# Antibody variants against a Chitinophaga HTH domain-containing protein

Target, an HTH domain-containing protein from Chitinophaga: MTIDILYRLEHIDNLIRIKGTGTPDQLAHRLGMSRRSLFDYLNLMKEYGAPIKYCSHRQSYYYETEGRFMAMCTFKEEGEEINI

Starting antibody Fv, numbered sequentially along each chain: VH: QVQLVESGGGVVRPGRSLRLSCAASGFTFSDDAMNWVRQAPGKGLEWVAYISNDGSDKYYRDSVKGRFTISRDDSKNTLYLQMNSLRTEDTAVYYCARDFVEETPSGRIISGIDVWGLGTTVTVSS VL: DIVMTQSPLSLSVTPGEPASISCRSSQSLLLVGGSNSLDWYLQKPGHSPQLLIYLGSNRFSGVPDRFSGSGSGTEYTLKISRVEAEDVGVYYCMQDKSWPPTFGQGTKLEIK

A model of the two together, with the target as the first chain:
């Protein structure tokens, strides 16, 4: 069975934006994965610039600067252009 | 230095109970999740139970669910395993083990089981 | 549960020679970011386990560089480039990709 990485990233991003992830263990459980697997998702997002921090008082991950993580797979034809 | 010391093992008959303790020192106990892992005589390692750093999440291997209870008392830096309805197949050395989480200088979150206690022996026999 | 299978179960090595221990998992241990959720432990005689390698290939603090881990997916290898007397004991691989964490059955390393 194939797991949709893009939907997982979008789901994690949404929960971080609303400060509703819960603890690392709670978030991993909600997503059906180990805590280590969750950390690997978060590390991937951080590598792409997401400013993820954890607040123990709120029991949530949050973005230090407001924003959202966008993970997309699209096809662009060669020579098809992009407005500058 | 980081140290874990288990106690409370012993020889008991099937159906009886034991309570294991694990005394932690040399680190901030409340920051880390903890595990119990056991090793039957002459056998390999078998994970038994996990408790999160704040105690709110607990997980057990299927064969001990309903019989064993993991708990922690952060004011005493102590991890516990209450073992009820013991069976001969629970005979093992029991280790407590720290499940650390840290952030590297580059910002990566890493985790693992790094520090193990000395072990305490539980023998369940008629 | 993910089943971890080690080979060989026992290994005798002349001091100074290399050693290689394999671990196979019943499911891929590859994580989304490309790390492998496979750790290696050494249990020396009369001692508790100690962490050697985490996340497939990272040496834990204080572990000599003669130890290395490699592999991906379902097959992993621990190598010791030059075996020393202090390396004797039982080596275990462990996965922590899925609950519950599971260990291989162990590989006993002895000196000839």
């Amino acid at each position: 069975m194939t797991i949709d990485i893009l939907y997982r990233l979008e789901h994690i991003d949404n929960l971080i934006r609303i400060k509703g992830t819960g603890t690392p263990d709670q978030l991993a459980h909600r997503l059906g994965m180990s805590r280590r697997s969750l950390f690997d998702y978060l590390n991937l997002m951080k590598e792409y610039g997401a400013p993820i921090k954890y607040c123990s008082h709120r029991q949530s991950y949050y973005y230090e600067t407001e924003g959202r993580f966008m993970a997309m797979c699209t096809f662009k034809e060669e020579g098809e252009e992009i407005n500058i | 230095q980081v140290q874990l010391v288990e106690s409370g093992g012993g020889v008991v008959r099937p159906g009886r109970s034991l309570r294991l303790s694990c005394a932690a020192s040399g680190f901030t106990f409340s920051d880390d999740a903890m595990n119990w892992v056991r090793q039957a005589p002459g056998k390999g390692l078998e994970w038994v139970a996990y408790i999160s750093n704040d105690g709110s999440d607990k997980y057990y291997r299927d064969s001990v669910k309903g019989r064993f209870t993991i708990s922690r008392d952060d004011s005493k830096n102590t991890l516990y395993l209450q073992m009820n309805s013991l069976r001969t197949e629970d005979t093992a050395v029991y280790y407590c083990a720290r499940d650390f989480v840290e952030e590297t200088p580059s910002g990566r979150i890493i985790s693992g089981i790094d520090v193990w206690g000395l072990g305490t022996t539980v023998t369940v026999s008629s | 549960d993910i089943v971890m299978t080690q080979s060989p179960l026992s290994l005798s090595v002349t001091p100074g020679e290399p050693a290689s221990i394999s671990c196979r998992s019943s499911q891929s241990l590859l994580l989304v970011g490309g790390s492998n959720s496979l750790d290696w432990y050494l249990q020396k005689p009369g001692h508790s386990p100690q962490l050697l390698i985490y996340l497939g290939s990272n040496r834990f603090s204080g572990v000599p560089d003669r130890f290395s881990g490699s592999g991906s997916g379902t097959e992993y290898t621990l190598k010791i480039s030059r075996v020393e007397a202090e390396d004797v004991g039982v080596y275990y691989c462990m996965q922590d990709k899925s609950w519950p964490p599971t260990f291989g059955q162990g590989t006993k390393l002895e000196i000839k």

Every structure and outcome here is a computed prediction, with none checked by experiment.

1. What happens with heavy-chain D57E + I109P? D57 lies against the similarly charged target D25, while I109 rests on target F39 and L42 and hydrogen-bonds through its backbone to target N43. Predicted affinity decreases sharply, and the starting design remains the running best. The mutant cannot be placed reliably on the target. Proline may distort the CDR-H3 loop and its backbone bonding, but the two replacements cannot be judged separately.

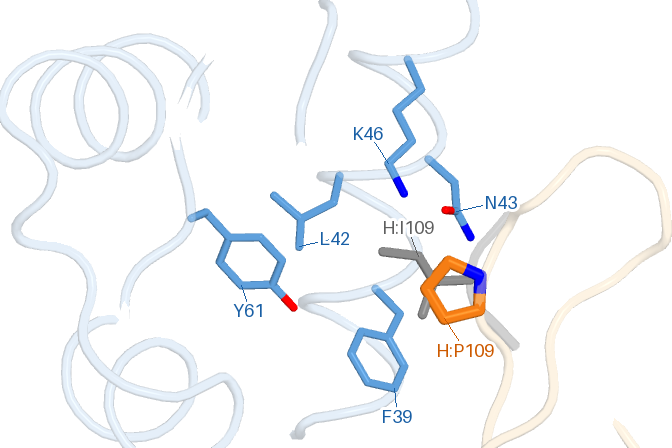
Heavy-chain I109P, with the old side chain gray, the new one orange, and target F39, L42, N43, K46 and Y61 blue. These views use one predicted model apiece and draw its polar contacts as dashes; a bond that most other predictions lack is treated as absent in the text.

2. Heavy-chain G112 only grazes target R36, so what does G112Y do? It is predicted to strengthen binding and joins the running best. Tyrosine hardly reaches R36 either. Elsewhere, heavy-chain D57 gains a hydrogen bond to target Q26 and light-chain D96 meets target R36, while links to target Q59 and K46 disappear. Direct contacts do not explain the gain; replacing a flexible glycine may steady the loop.

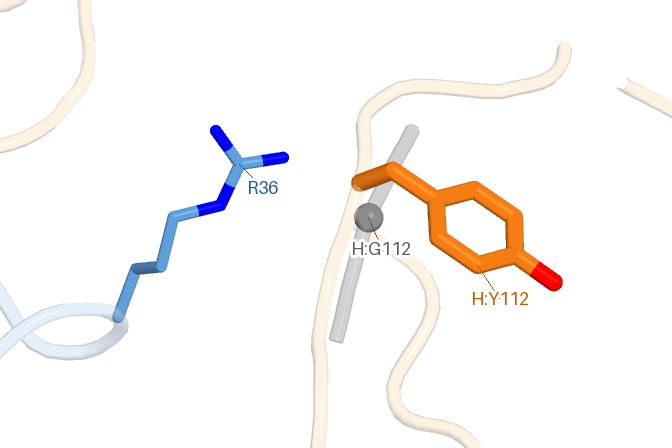
Heavy-chain G112Y beside target R36.

3. How does light-chain L31W + S37D fare? In CDR-L1, L31 sits against target R36, S37 and D40, and light-chain S37 hydrogen-bonds to target R36. The mutant scores far below the running best and is dropped. Tryptophan lies against target I5, D40, Y41 and L44, while aspartate touches target R36 but approaches the acidic D40. Both the ring's bulk and charge repulsion could contribute.

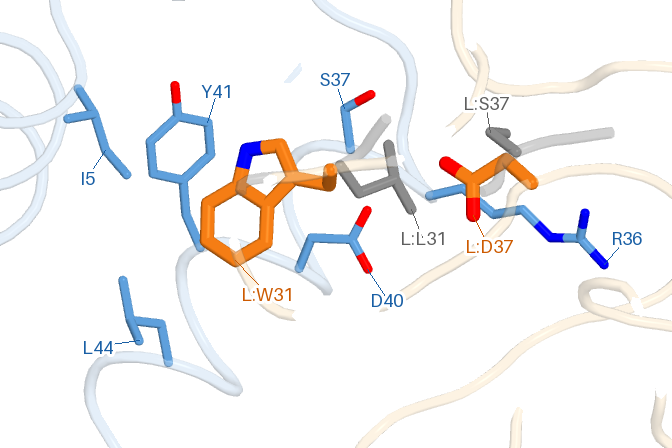
Light-chain L31W + S37D with target I5, R36, S37, D40, Y41 and L44.

4. What should we expect from heavy-chain S111F + light-chain D39R? S111 touches target F39 and makes a backbone hydrogen bond to target R36, with which D39 forms a salt bridge. The pair is predicted to be strongly deleterious and is set aside. No dependable model of the complex emerges. Facing an arginine with another arginine is plausibly costly, and phenylalanine may add crowding.

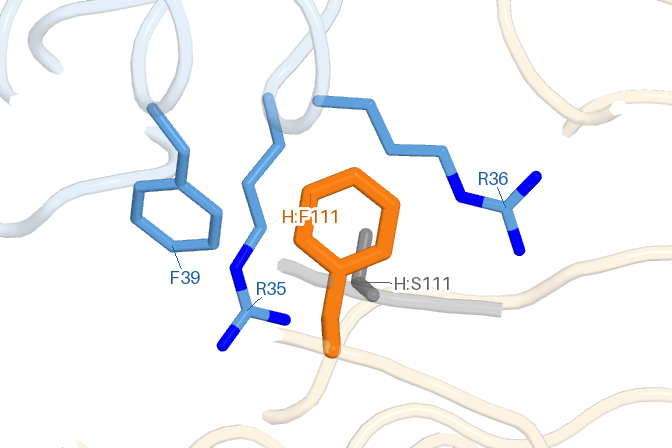
Heavy-chain S111F near target R35, R36 and F39.

5. Light-chain K97 hydrogen-bonds through its backbone to target S34 and S37; what follows from K97M? Predicted affinity is essentially unchanged, so lysine stays. Methionine keeps the bonds to target S34, though not the one to S37. Because this position works through its main chain, the side chain probably matters little.

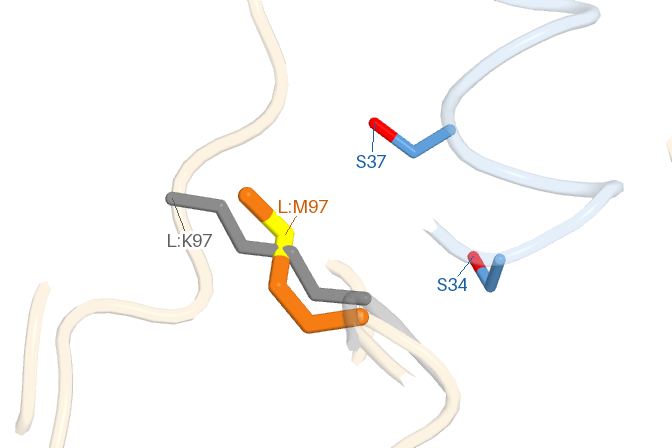
Light-chain K97M with target S34 and S37.

6. Where does heavy-chain S52M + light-chain G33V land? S52 just brushes target D25, and the backbone of G33 hydrogen-bonds to target D40. This mutant underperforms heavily in silico and is discarded. Methionine reaches target T23, and valine keeps the backbone bond while leaning on target D40 and L44. However, heavy-chain R108 loses its hold on target D40 and N43, and light-chain L31 leaves target R36. The added bulk may shift neighbouring loops, though neither replacement is tested alone.

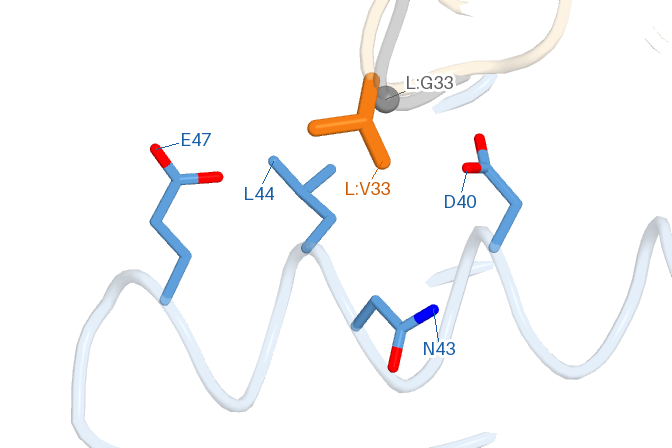
Light-chain G33V near target D40, N43, L44 and E47.

7. What about heavy-chain R108K + light-chain V32I? R108 forms a salt bridge with target D40 and touches target N43, while V32 nestles among target I5, D40, Y41 and L44. The pair is predicted to weaken binding, and the running best stands. Isoleucine reproduces valine's contacts, whereas lysine keeps N43 but loses the salt bridge. Arginine's broader charged group may fit better here, although the larger isoleucine could also carry a cost.

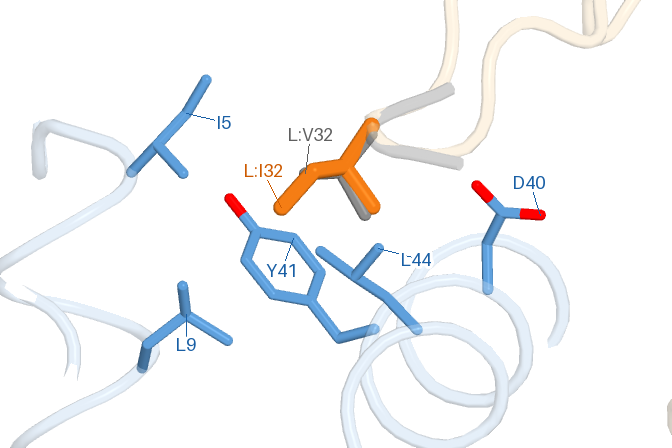
Light-chain V32I among target I5, L9, D40, Y41 and L44.

8. Heavy-chain V101 rests on target F39, and light-chain W99 on target H29; how does V101A + W99N compare? Predicted affinity increases, and both replacements enter the running best. Alanine still touches F39, and asparagine meets target S34. In CDR-H2, heavy-chain S52, D54 and S56 gain contacts with target D25, Q59 and Q26 respectively, and heavy-chain D57 no longer holds its charge close to target D25. Hydrogen bonds to target R35 and T23 are lost. Smaller side chains may let the antibody settle differently, but neither replacement can take sole credit.

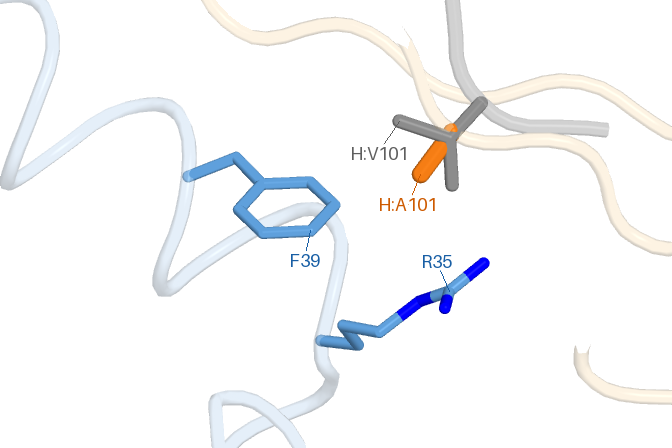
Heavy-chain V101A beside target R35 and F39.

9. What comes of heavy-chain D57V + S111D? D57 now lies against target D25 and Q26, while S111 touches target F39 and bonds through its backbone to target R36. The mutant outperforms the running best in silico and takes its place. Valine covers target D25, Q26 and H29, and nearby heavy-chain Y59 gains a hydrogen bond to that histidine. Aspartate keeps serine's contacts and adds salt bridges to target R35 and R36. Better charge matching is a likely reason: one acid leaves an acidic neighbourhood as another arrives beside the arginines.

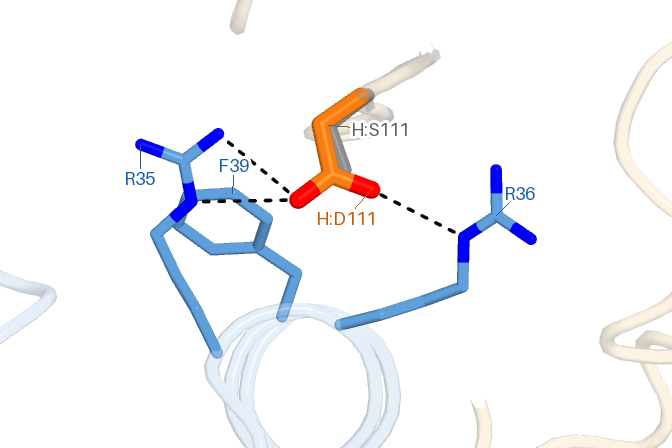
Heavy-chain S111D with target R35, R36 and F39.

10. Heavy-chain S56 rests against target Q26 and hydrogen-bonds to it, so how does S56D perform? The replacement is predicted to be neutral and is not kept. Aspartate preserves the hydrogen bond but loses the close packing. Either small polar side chain seems an adequate partner for this glutamine.

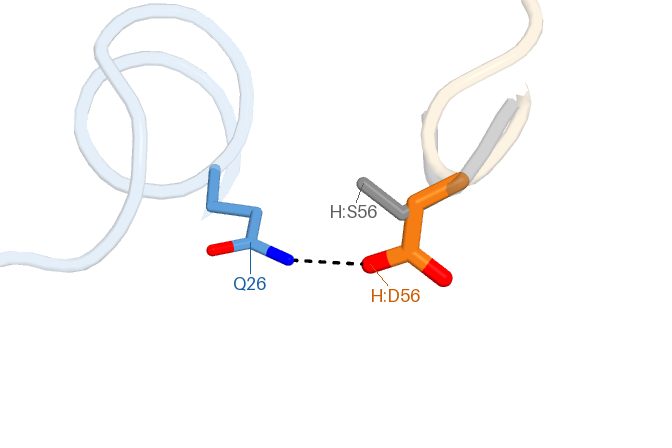
Heavy-chain S56D beside target Q26.

11. What does heavy-chain Y112Q do, given that the tyrosine only skims target R36? It scores level with the running best, which retains tyrosine. Glutamine is just as marginal a contact. Since such different side chains serve equally, the earlier gain may come from giving up glycine more than from adding a ring.

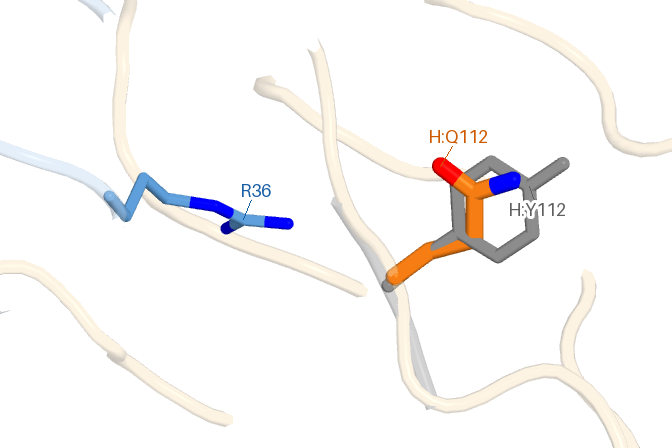
Heavy-chain Y112Q near target R36.

12. How would you rank heavy-chain Y50T + light-chain L31V? Y50 presses on target D25 and hydrogen-bonds to it, while L31 spans target R36, S37 and D40. The mutant scores below the running best and goes no further. Threonine finds no lasting contact, and valine retains only D40. Both side chains appear too short to do their predecessors' work, although their shares of the loss are unknown.

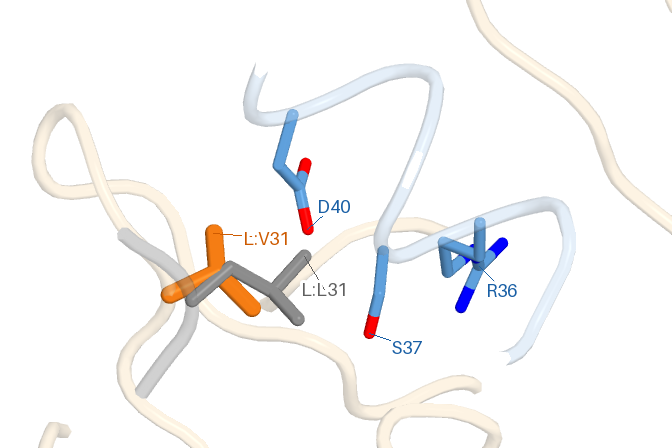
Light-chain L31V with target R36, S37 and D40.

13. Light-chain S35 hydrogen-bonds to target D40; what happens with S35Y? Predicted affinity holds steady, and serine remains. Tyrosine makes only glancing contact with D40, while light-chain V32 and N99 pick up target L44 and S34 respectively. The hydrogen bond may be worth little, or the new packing may offset its loss.

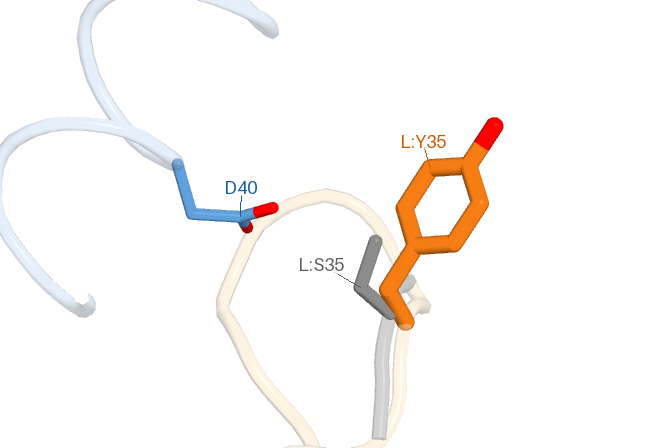
Light-chain S35Y beside target D40.

14. What is the effect of light-chain G33Y + N99W? G33 bonds through its backbone to target D40, and N99 now scarcely reaches target S34. The pair performs on a par with the running best in silico and is not adopted. Tyrosine keeps the backbone bond, spreads over target D40, N43, L44 and E47, and hydrogen-bonds to E47. The restored tryptophan only brushes target M33 and S34. Light-chain position 33 can evidently hold a large residue, but its extra contacts either add little or are cancelled by the tryptophan.

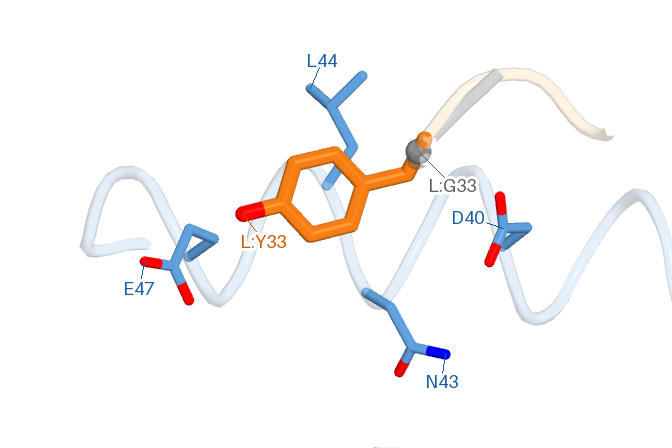
Light-chain G33Y with target D40, N43, L44 and E47.

15. Heavy-chain Y59 hydrogen-bonds to target H29, and light-chain S35 to target D40; where does Y59L + S35E fall? It is predicted to leave binding much as it is, so the running best is unchanged. Both bonds vanish, leaving faint contacts, while light-chain V32 and N99 again meet target L44 and S34. Neither hydrogen bond appears essential.

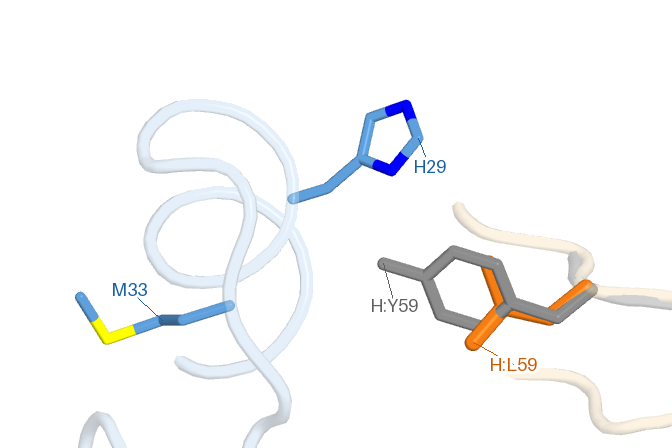
Heavy-chain Y59L near target H29 and M33.

16. How does light-chain S37D + K97L turn out? The serine hydrogen-bonds to target R36, and the lysine's backbone to target S34 and S37. The mutant scores about the same as the running best and is not carried forward. Aspartate forms a salt bridge with target R36, perhaps compensating for the backbone bonds that leucine loses. Its tolerance here casts suspicion on light-chain L31W in the third mutant, although the surrounding design has since changed.

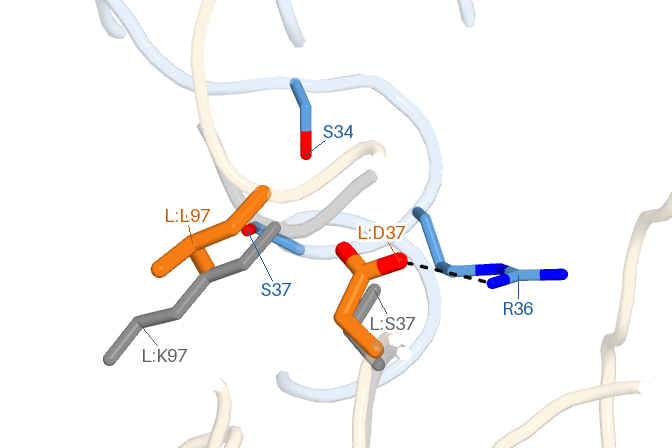
Light-chain S37D + K97L with target S34, R36 and S37.

17. Light-chain L55, in CDR-L2, lies against target R36; what does L55H bring? It is predicted to be neutral, and leucine stays. Histidine keeps the packing and adds a hydrogen bond to R36, but heavy-chain R108 and D111 lose their salt bridges to target D40 and R35 respectively. The gains and losses may balance.

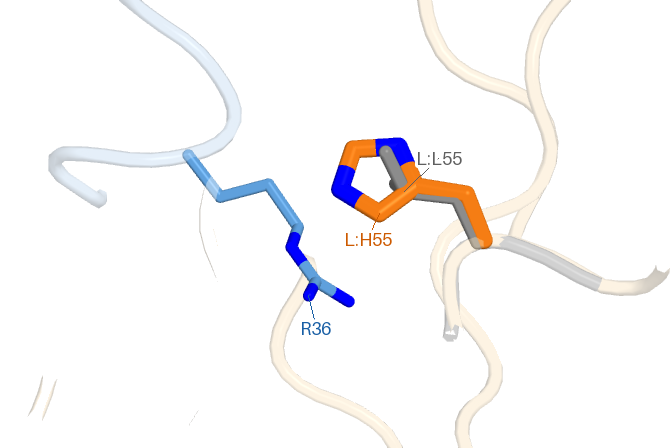
Light-chain L55H beside target R36.

The best design overall is the ninth mutant, which carries heavy-chain D57V + V101A + S111D + G112Y and light-chain W99N. It scores far above the starting design, and its interface is modelled with confidence.

Its sequence: VH: QVQLVESGGGVVRPGRSLRLSCAASGFTFSDDAMNWVRQAPGKGLEWVAYISNDGSVKYYRDSVKGRFTISRDDSKNTLYLQMNSLRTEDTAVYYCARDFAEETPSGRIIDYIDVWGLGTTVTVSS VL: DIVMTQSPLSLSVTPGEPASISCRSSQSLLLVGGSNSLDWYLQKPGHSPQLLIYLGSNRFSGVPDRFSGSGSGTEYTLKISRVEAEDVGVYYCMQDKSNPPTFGQGTKLEIK

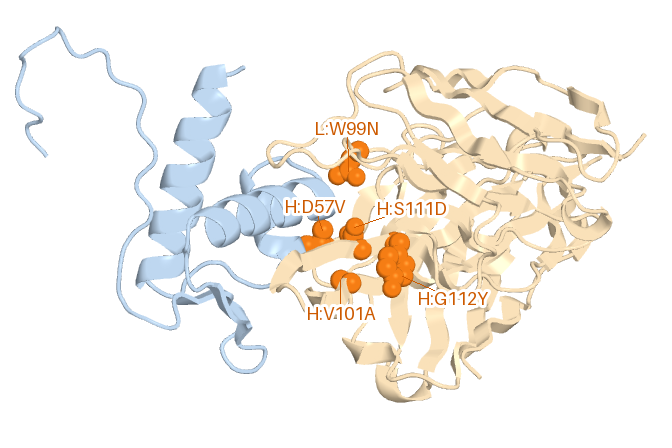
The whole final complex, with the target pale blue, the antibody pale orange, and side chains that differ from the start as orange spheres.

What, then, does this target want from a binder? The predictions favor acids around target R35 and R36, supplied by heavy-chain D99 and D111 and light-chain D39. Near target D25 they favor uncharged residues, with heavy-chain Y50 offering a hydrogen bond and V57 nonpolar packing. Along the target helix bearing F39 and D40, the preferred design uses medium-sized hydrophobic side chains at heavy-chain I109 and light-chain L31 and V32, with heavy-chain R108 bridging to target D40 and E47. Tyrosine or glutamine is preferred to glycine at heavy-chain 112, and smaller residues at heavy-chain 101 and light-chain 99 are favored as a pair.

Heavy-chain 56 and 59 and light-chain 35, 55 and 97 tolerate the alternatives tried. The warnings are less certain, because all come from paired replacements. The predictions disfavor proline at heavy-chain 109, a positive charge facing target R36, a much larger or a shorter residue at light-chain 31, and the loss of heavy-chain Y50 or R108. They also discourage added bulk that wins new contacts while displacing established ones, as with heavy-chain S52M + light-chain G33V.